# Designing a minibinder against ribosomal protein uS8

An aspartate juts from a helix near the start of the target chain, its negative charge set beside a patch of small hydrophobic side chains. The target is small ribosomal subunit protein uS8 from Candidatus Levybacteria bacterium, and the binder is a helical miniprotein of 63 residues. Every structure and every binding outcome described here is a computed prediction, not a measurement.

Target sequence: MNYLVADFIVRVKNAYLARRQSVVLPFSTLTLAIGKVLVKEGMLASIKEDMTDNKKILHAELRYVRRRPALTQVRVISKPSLRVYVDFREVVTKYRDAVLSVVSTSQGIMSGKEAAKKKVGGELLFSVW

Starting design: SEEEWEIFKNYYQVLTGLPEEEALKKFEKADTEEKRKKLIRKLKKKIPKAPYFNEVYEKFFNQ

Predicted complex (target, then binder):
């Protein structure tokens, strides 16, 4: 269907590189769920859905710490050409150097730390360092 | 066209995980439009169903 993860990440990163305070994105349940994890982990200030011209959109507020972007090095892990699935042990061992890993599980989109606590595995979407 | 080029650089960095300096070197070597198109076509194969990427792709190749 779509590789919305890379699109979302690049658009957020572009907004940070341009030193913007916010970014407007197309709505999807996947990107909203990812954005909520990023807010919880301090890499966005907020995210909300809104309506513009009868279309759902996402409004994400960027977060800067001491004038530095809160989102730093990011890498998409699972790709259409090579899907990457992890169990809950792998996320805390293989990607322990990452500040955040985002995993799509049967119980929803969550951080790697939360997936480990719930003992669920899933598709490793991306990691931040 | 330079706007689109910068966006493609960010896709490349995100998808490969290379440090920004290494990604920049790869993109700086593409100093002709034909080299740029070749690199972007190669990038498209890694992310074939990304709506925003494809939107930028069409804009770049139609200019």
């Amino acid at each position: 269907m779509n590789y919305l993860v890379a699109d979302f990440i690049v658009r957020v990163k572009n907004a940070y590189l341009a030193r913007r305070q916010s970014v407007v994105l197309p709505f999807s349940t996947l990107t909203l769920a990812i954005g909520k994890v990023l807010v919880k982990e301090g890499m966005l200030a907020s995210i909300k859905e809104d309506m513009t011209d009868n279309k759902k959109i996402l409004h994400a507020e960027l977060r800067y710490v001491r004038r530095r972007p809160a989102l730093t090095q990011v890498r998409v892990i699972s790709k259409p050409s090579l899907r990457v699935y992890v169990d809950f042990r792998e996320v805390v061992t293989k990607y322990r150097d990452a500040v955040l890993s985002v995993v799509s599980t049967s119980q929803g989109i969550m951080s790697g730390k939360e997936a480990a606590k719930k003992k669920v595995g899933g598709e490793l979407l991306f990691s931040v360092w | 066209s330079e706007e689109e080029w910068e966006i493609f650089k960010n896709y490349y960095q995100v998808l490969t995980g290379l440090p920004e300096e290494e990604a920049l070197k790869k993109f700086e070597k593409a100093d002709t439009e034909e080299k740029r198109k070749k690199l972007i076509r190669k990038l498209k194969k890694k992310i074939p169903k990304a709506p925003y990427f494809n939107e930028v792709y069409e804009k770049f190749f139609n200019q």

That aspartate is the target's D7. In the starting design it takes hydrogen bonds from binder Y11 and from the backbone of binder Y52 and F53, in the fourth helix. Along the binder's first helix, N10 and Q13 hydrogen-bond to target N14 and K13 respectively, while V14 and L15 lean on the target strand that carries V76.

Each round alters the incumbent, the best design so far, and substitution positions always refer to the binder.

## The first helix and the loops

What happens with I to T at position 7, L to I at position 15 and K to N at position 49?

Result: predicted binding is improved, and all three substitutions enter the incumbent. Binder T7 hydrogen-bonds to target N14, which the isoleucine only grazed, and binder N49 pairs its backbone with that of target Y3. Binder I15 still rests on target K79 but gives up the leucine's backbone bond there and its contact with target V76. Elsewhere, binder N10 settles against target V10, and binder P51 against target N2. The gains may outweigh the losses, though no single substitution can claim the credit.

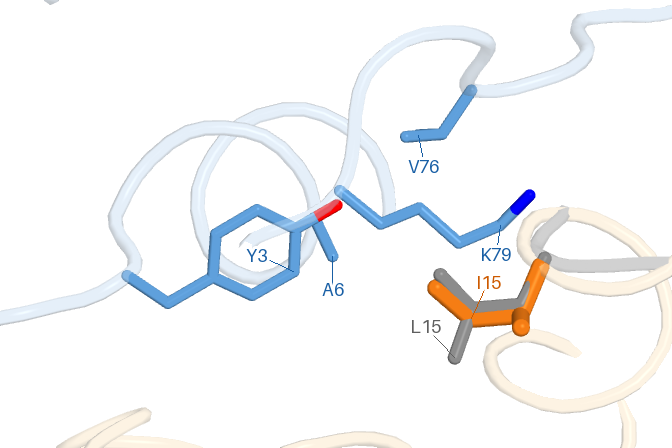
L to I at position 15 near target Y3, A6, V76 and K79, with the old side chain gray, the new one orange and target residues blue. Dashes in these pictures mark polar contacts in a single prediction; only those that persist from model to model count as bonds in the text.

How does the design respond to T to V at position 16 with A to E at position 50?

Result: predicted binding is sharply reduced, and the incumbent stays. Binder T16 only brushes target R75, as binder A50 does target Y3 and D7, yet the variant cannot be placed reliably. A glutamate so near target D7 might be repelled by it.

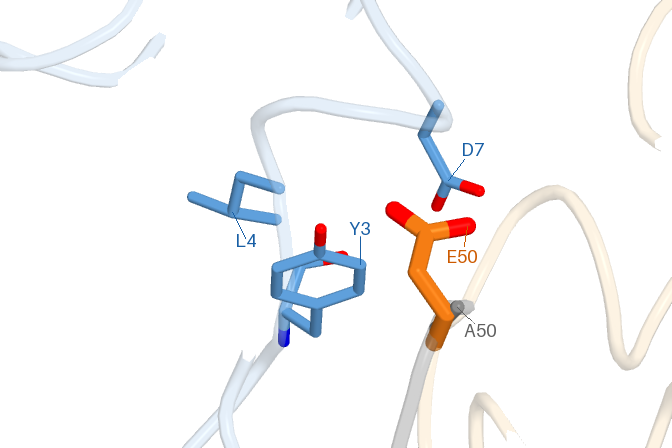
A to E at position 50, overlaid on the earlier pose, with target Y3, L4 and D7.

What about G to A at position 17 and E to A at position 20?

Result: the pair is predicted to be very damaging and is dropped. Binder G17 and E20 make only glancing contact with target R75 and Q73 respectively, which does not explain why the variant lacks a dependable pose. Perhaps the loop needs a backbone shape that glycine adopts more easily.

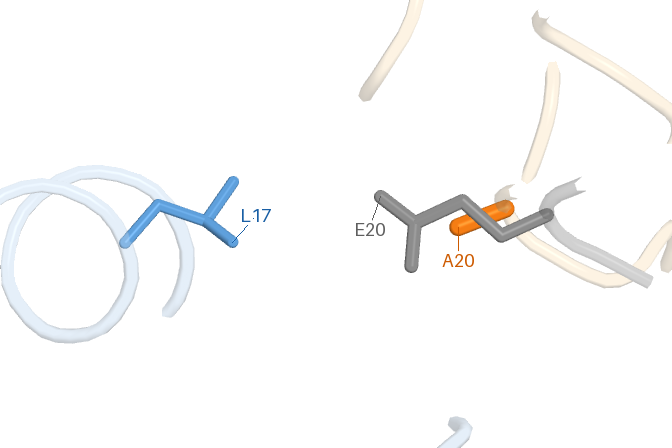
E to A at position 20, overlaid on the earlier pose, with target L17.

## The polar contacts of the first and fourth helices

What follows from Q to P at position 13, E to D at position 20 and F to W at position 53?

Result: predicted binding is greatly reduced, so none is kept. Binder Q13 hydrogen-bonds to target K13 and the backbone of target V74, while the backbone of binder F53 bonds to target D7. No convincing complex emerges for the variant. Proline cannot make glutamine's side-chain bonds and tends to disrupt helices, making it a plausible suspect.

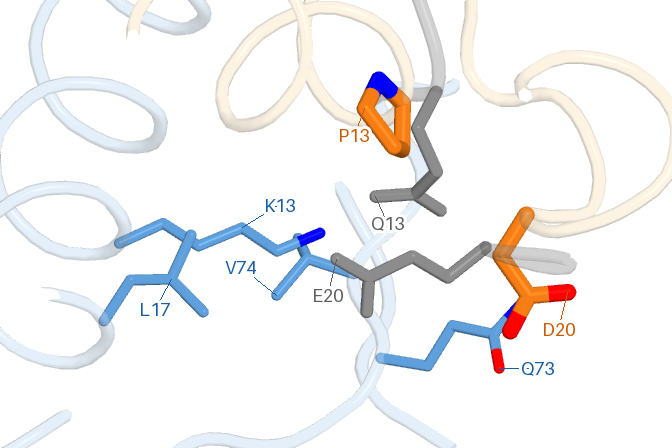
Q to P at position 13 and E to D at position 20, overlaid on the earlier pose, with target K13, L17, Q73 and V74.

And Q to A at position 13 with P to N at position 51?

Result: this is predicted to be very harmful, and the incumbent stands. The variant's placement is uncertain. Alanine lacks the polar tip of binder Q13, and asparagine replaces a ring that lies against target N2 and L4 and may help start the fourth helix. Either loss could be responsible.

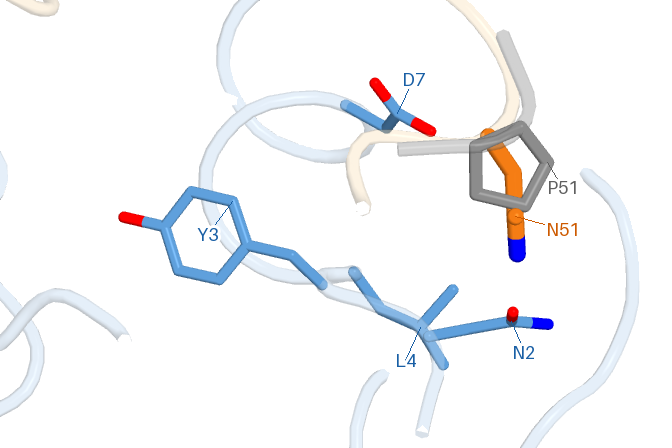
P to N at position 51, overlaid on the earlier pose, with target N2, Y3, L4 and D7.

What do N to Q at position 10 and V to I at position 14 bring?

Result: together they are predicted to be advantageous, and both are carried forward. Binder Q10 loses the asparagine's hydrogen bond to target N14 in this model, but keeps target V10 and reaches L17. Binder I14 retains the valine's packing on target I9 and V76 and its backbone bond to V76, and adds target A6, V10 and V74. Binder I15 also regains target V76. An extra carbon on each side chain probably covers this hydrophobic surface more fully.

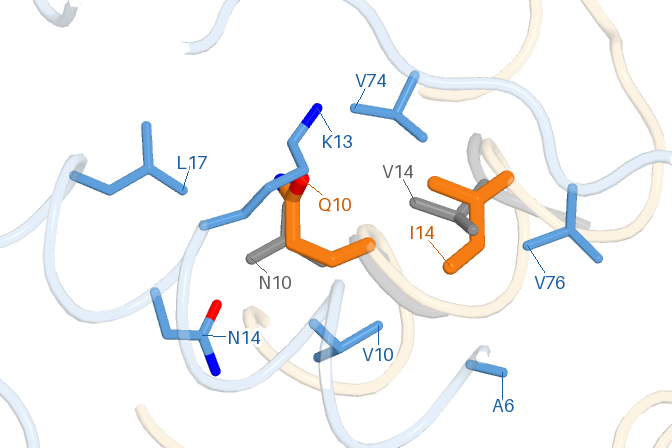
V to I at position 14 and N to Q at position 10, with target A6, V10, K13, N14, L17, V74 and V76.

Where do Q to Y at position 13 and F to M at position 53 lead?

Result: predicted binding is much reduced, and both are discarded. Binder Q13 now only skims target K13, Q73 and V74, and binder F53 bonds to target D7 through its backbone, so the contacts say little about why no reliable pose appears. The phenylalanine ring may support the binder's own fold.

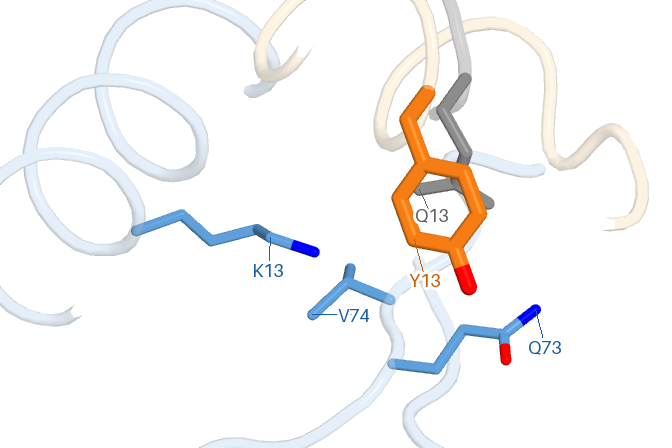
Q to Y at position 13, overlaid on the earlier pose, with target K13, Q73 and V74.

## Around the target's aspartate and N-terminus

What is the effect of N to T at position 49 and Y to D at position 52?

Result: the combination is predicted to be severely damaging and is set aside. Binder N49 hydrogen-bonds with target M1, N2 and Y3, and the ring of binder Y52 lies across target D7 and R11. The variant finds no trustworthy position. Replacing that ring with a negative charge beside target D7 is a likely cost, as is losing the asparagine's amide.

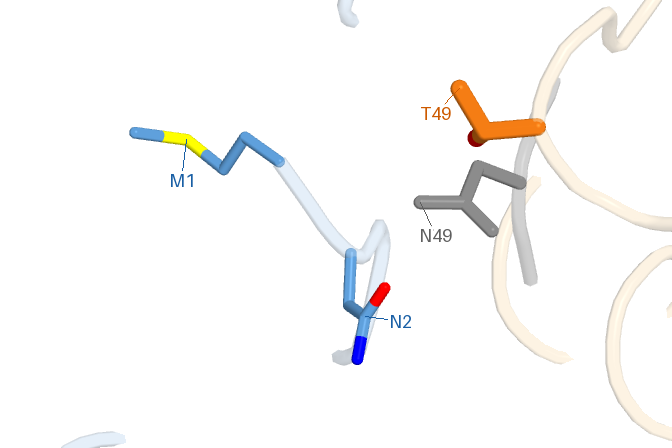
N to T at position 49, overlaid on the earlier pose, with target M1 and N2.

How do Y to A at position 11 and E to R at position 58 fare?

Result: predicted binding is steeply reduced, leaving the incumbent in place. Binder Y11 covers target A6, D7 and V10 and hydrogen-bonds to D7, whereas binder E58 has no lasting contact. The missing tyrosine is therefore the likelier reason that the variant has no clear pose.

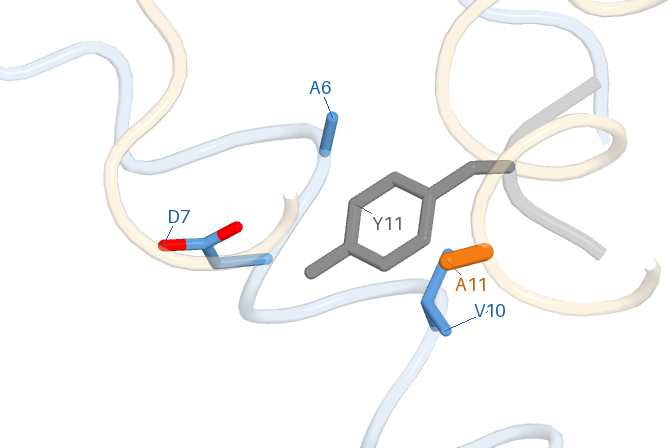
Y to A at position 11, overlaid on the earlier pose, with target A6, D7 and V10.

What of Y to F at position 11, P to L at position 19 and N to Q at position 49?

Result: the set is predicted to be highly harmful and is not kept. Again the pose is unresolved. Phenylalanine preserves the ring but lacks the hydroxyl suited to target D7. That may matter, but the round also changes binder N49, bonded to the target's N-terminus, and binder P19, which grazes target Q73.

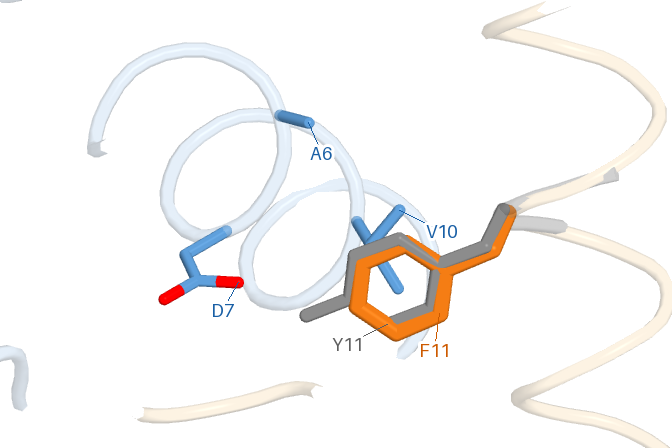
Y to F at position 11, overlaid on the earlier pose, with target A6, D7 and V10.

## Between the target's helix and strand

What comes of Q to M at position 13, I to T at position 15 and I to M at position 47?

Result: predicted binding is strongly reduced, and the incumbent remains. The binder adopts a different pose, with its T15 and M47 against target T52 and its M13 making no stable contact. Previously binder I15 lay on target V76 and K79, and binder I47 near target Y3. A smaller, polar residue at position 15 may hold the original site less well.

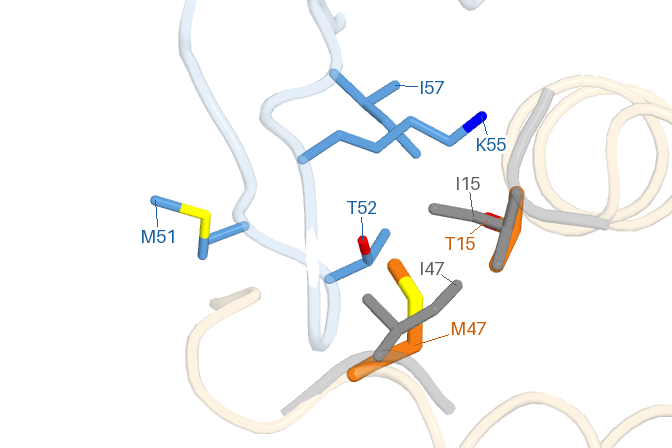
I to T at position 15 and I to M at position 47, with the old binder overlaid on the new pose beside target M51, T52, K55 and I57.

What happens with T to I at position 7 and K to Y at position 9?

Result: the pair is predicted to be helpful and joins the incumbent. Restoring binder I7 trades the hydrogen bond to target N14 for a light touch on target V10, so that bond from the first round appears dispensable. Neither residue at position 9 engages the target steadily. Elsewhere, binder K46 gains a backbone pairing with target S81, while binder I14 loses target V10. The local contacts do not explain the gain, which may be indirect.

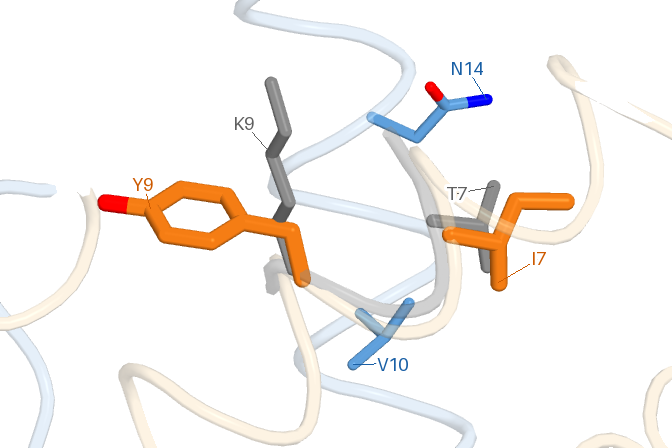
T to I at position 7 and K to Y at position 9, with target V10 and N14.

How about I to V at position 15 and L to D at position 18?

Result: predicted binding is greatly reduced, and neither is retained. Binder V15 packs against and bonds to target K79 but no longer reaches V76, and binder D18 loses the leucine's backbone bond to target Q73. The bonds from binder G17 to target R75 and binder K46 to target S81 also vanish, although binder I14 recovers target V10. The loop after the first helix may have shifted off the target strand.

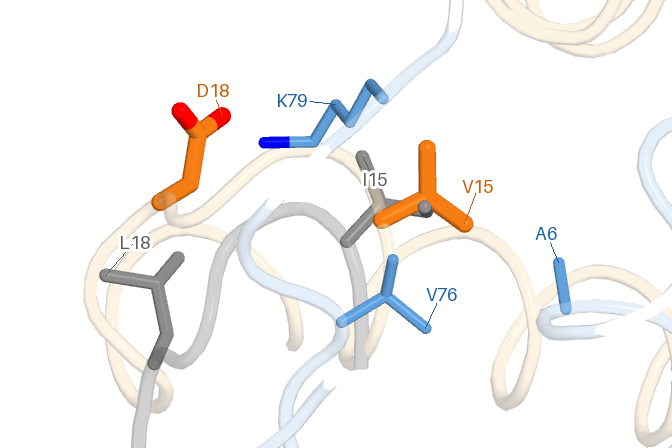
I to V at position 15 and L to D at position 18, with target A6, V76 and K79.

What do P to M at position 19 and I to V at position 47 do?

Result: they are predicted to be very damaging and are left behind. Position 19 merely moves its faint contact from target Q73 to R75, but binder V47 loses the isoleucine's packing on target Y3, and neighboring K46 lets go of target S81. Renewed contacts from binder I14 to target V10 and binder I15 to target K79 apparently do not compensate.

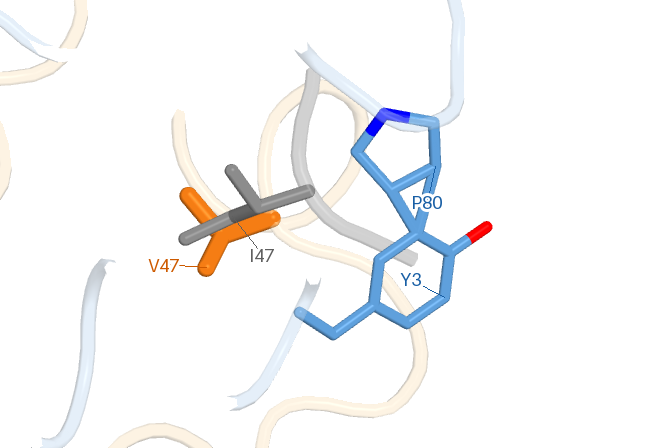
I to V at position 47, with target Y3 and P80.

And I to F at position 7 with F to K at position 53?

Result: predicted binding is heavily reduced, so the incumbent holds. Binder I7 scarcely meets target V10, and binder F53 offers target D7 a backbone bond. With no credible pose for the variant, crowding by the new ring or a charge disturbing the fourth helix can only be guesses.

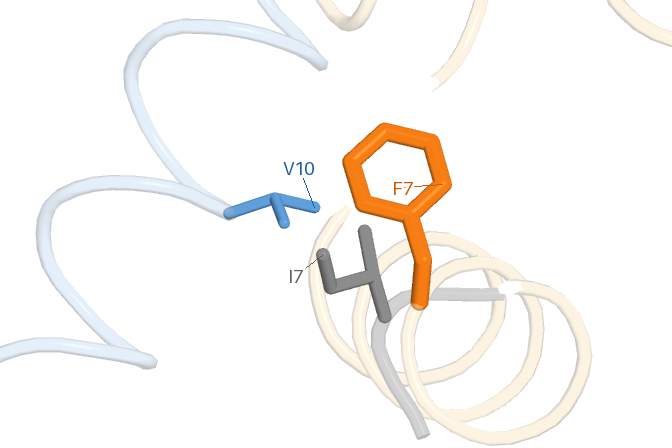
I to F at position 7, overlaid on the earlier pose, with target V10.

What follows from I to L at position 14 and T to S at position 16?

Result: the pair is predicted to be very harmful and is not adopted. Binder L14 keeps the isoleucine's contacts and adds target R75, while position 16 stays unengaged. Binder I15 gains a backbone bond to target K79, but binder K46 loses target S81 and binder P48 leaves target P80. Different branching at position 14 might tilt the binder away from that target loop.

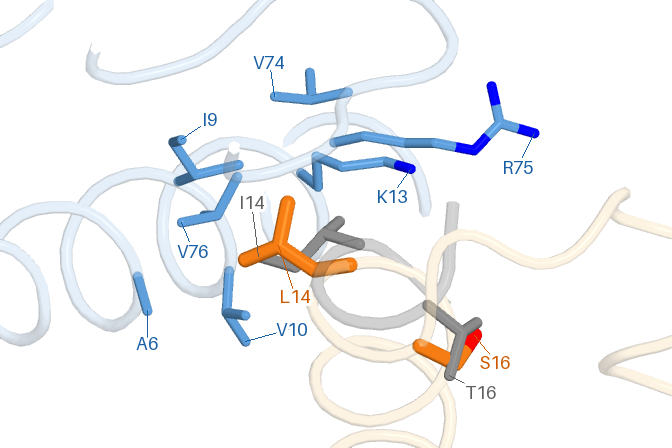
I to L at position 14 and T to S at position 16, with target A6, I9, V10, K13, V74, R75 and V76.

## The whole interface

The best design is the incumbent from round twelve, whose predicted binding is greatly improved over the start. Its new residues are Y9, Q10, I14, I15 and N49.

Final design: SEEEWEIFYQYYQIITGLPEEEALKKFEKADTEEKRKKLIRKLKKKIPNAPYFNEVYEKFFNQ

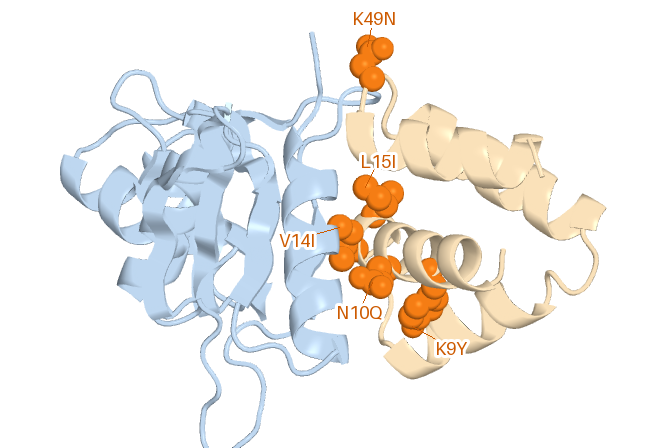
The final complex, with the target pale blue, the binder pale orange and side chains that differ from the start as orange spheres.

The predictions favor a first helix that covers the target's hydrophobic patch and meets its polar rim. Binder Q10 lies on target V10 and L17 and, in the final model, bonds to N14, while binder Y11 gives target D7 both a ring and a hydrogen bond. Isoleucine suits position 14, between the target's helix and strand, and position 15, against target V76 and K79.

They also favor backbone hydrogen bonds: binder G17 and L18 to target R75 and Q73, binder K46 to target S81, binder N49 to target Y3, and binder Y52 and F53 to target D7. Nonpolar and aromatic side chains at binder I47, P48, P51 and Y52 supply the surrounding packing.

The predictions disfavor acidic residues near target D7, smaller side chains at positions 15 and 47, and replacement of binder Y11, Q13 or F53. Each warning comes from combined substitutions, so individual blame remains an inference. Even conservative swaps can coincide with lost contacts far away, so a substitution is best judged across the whole modelled interface.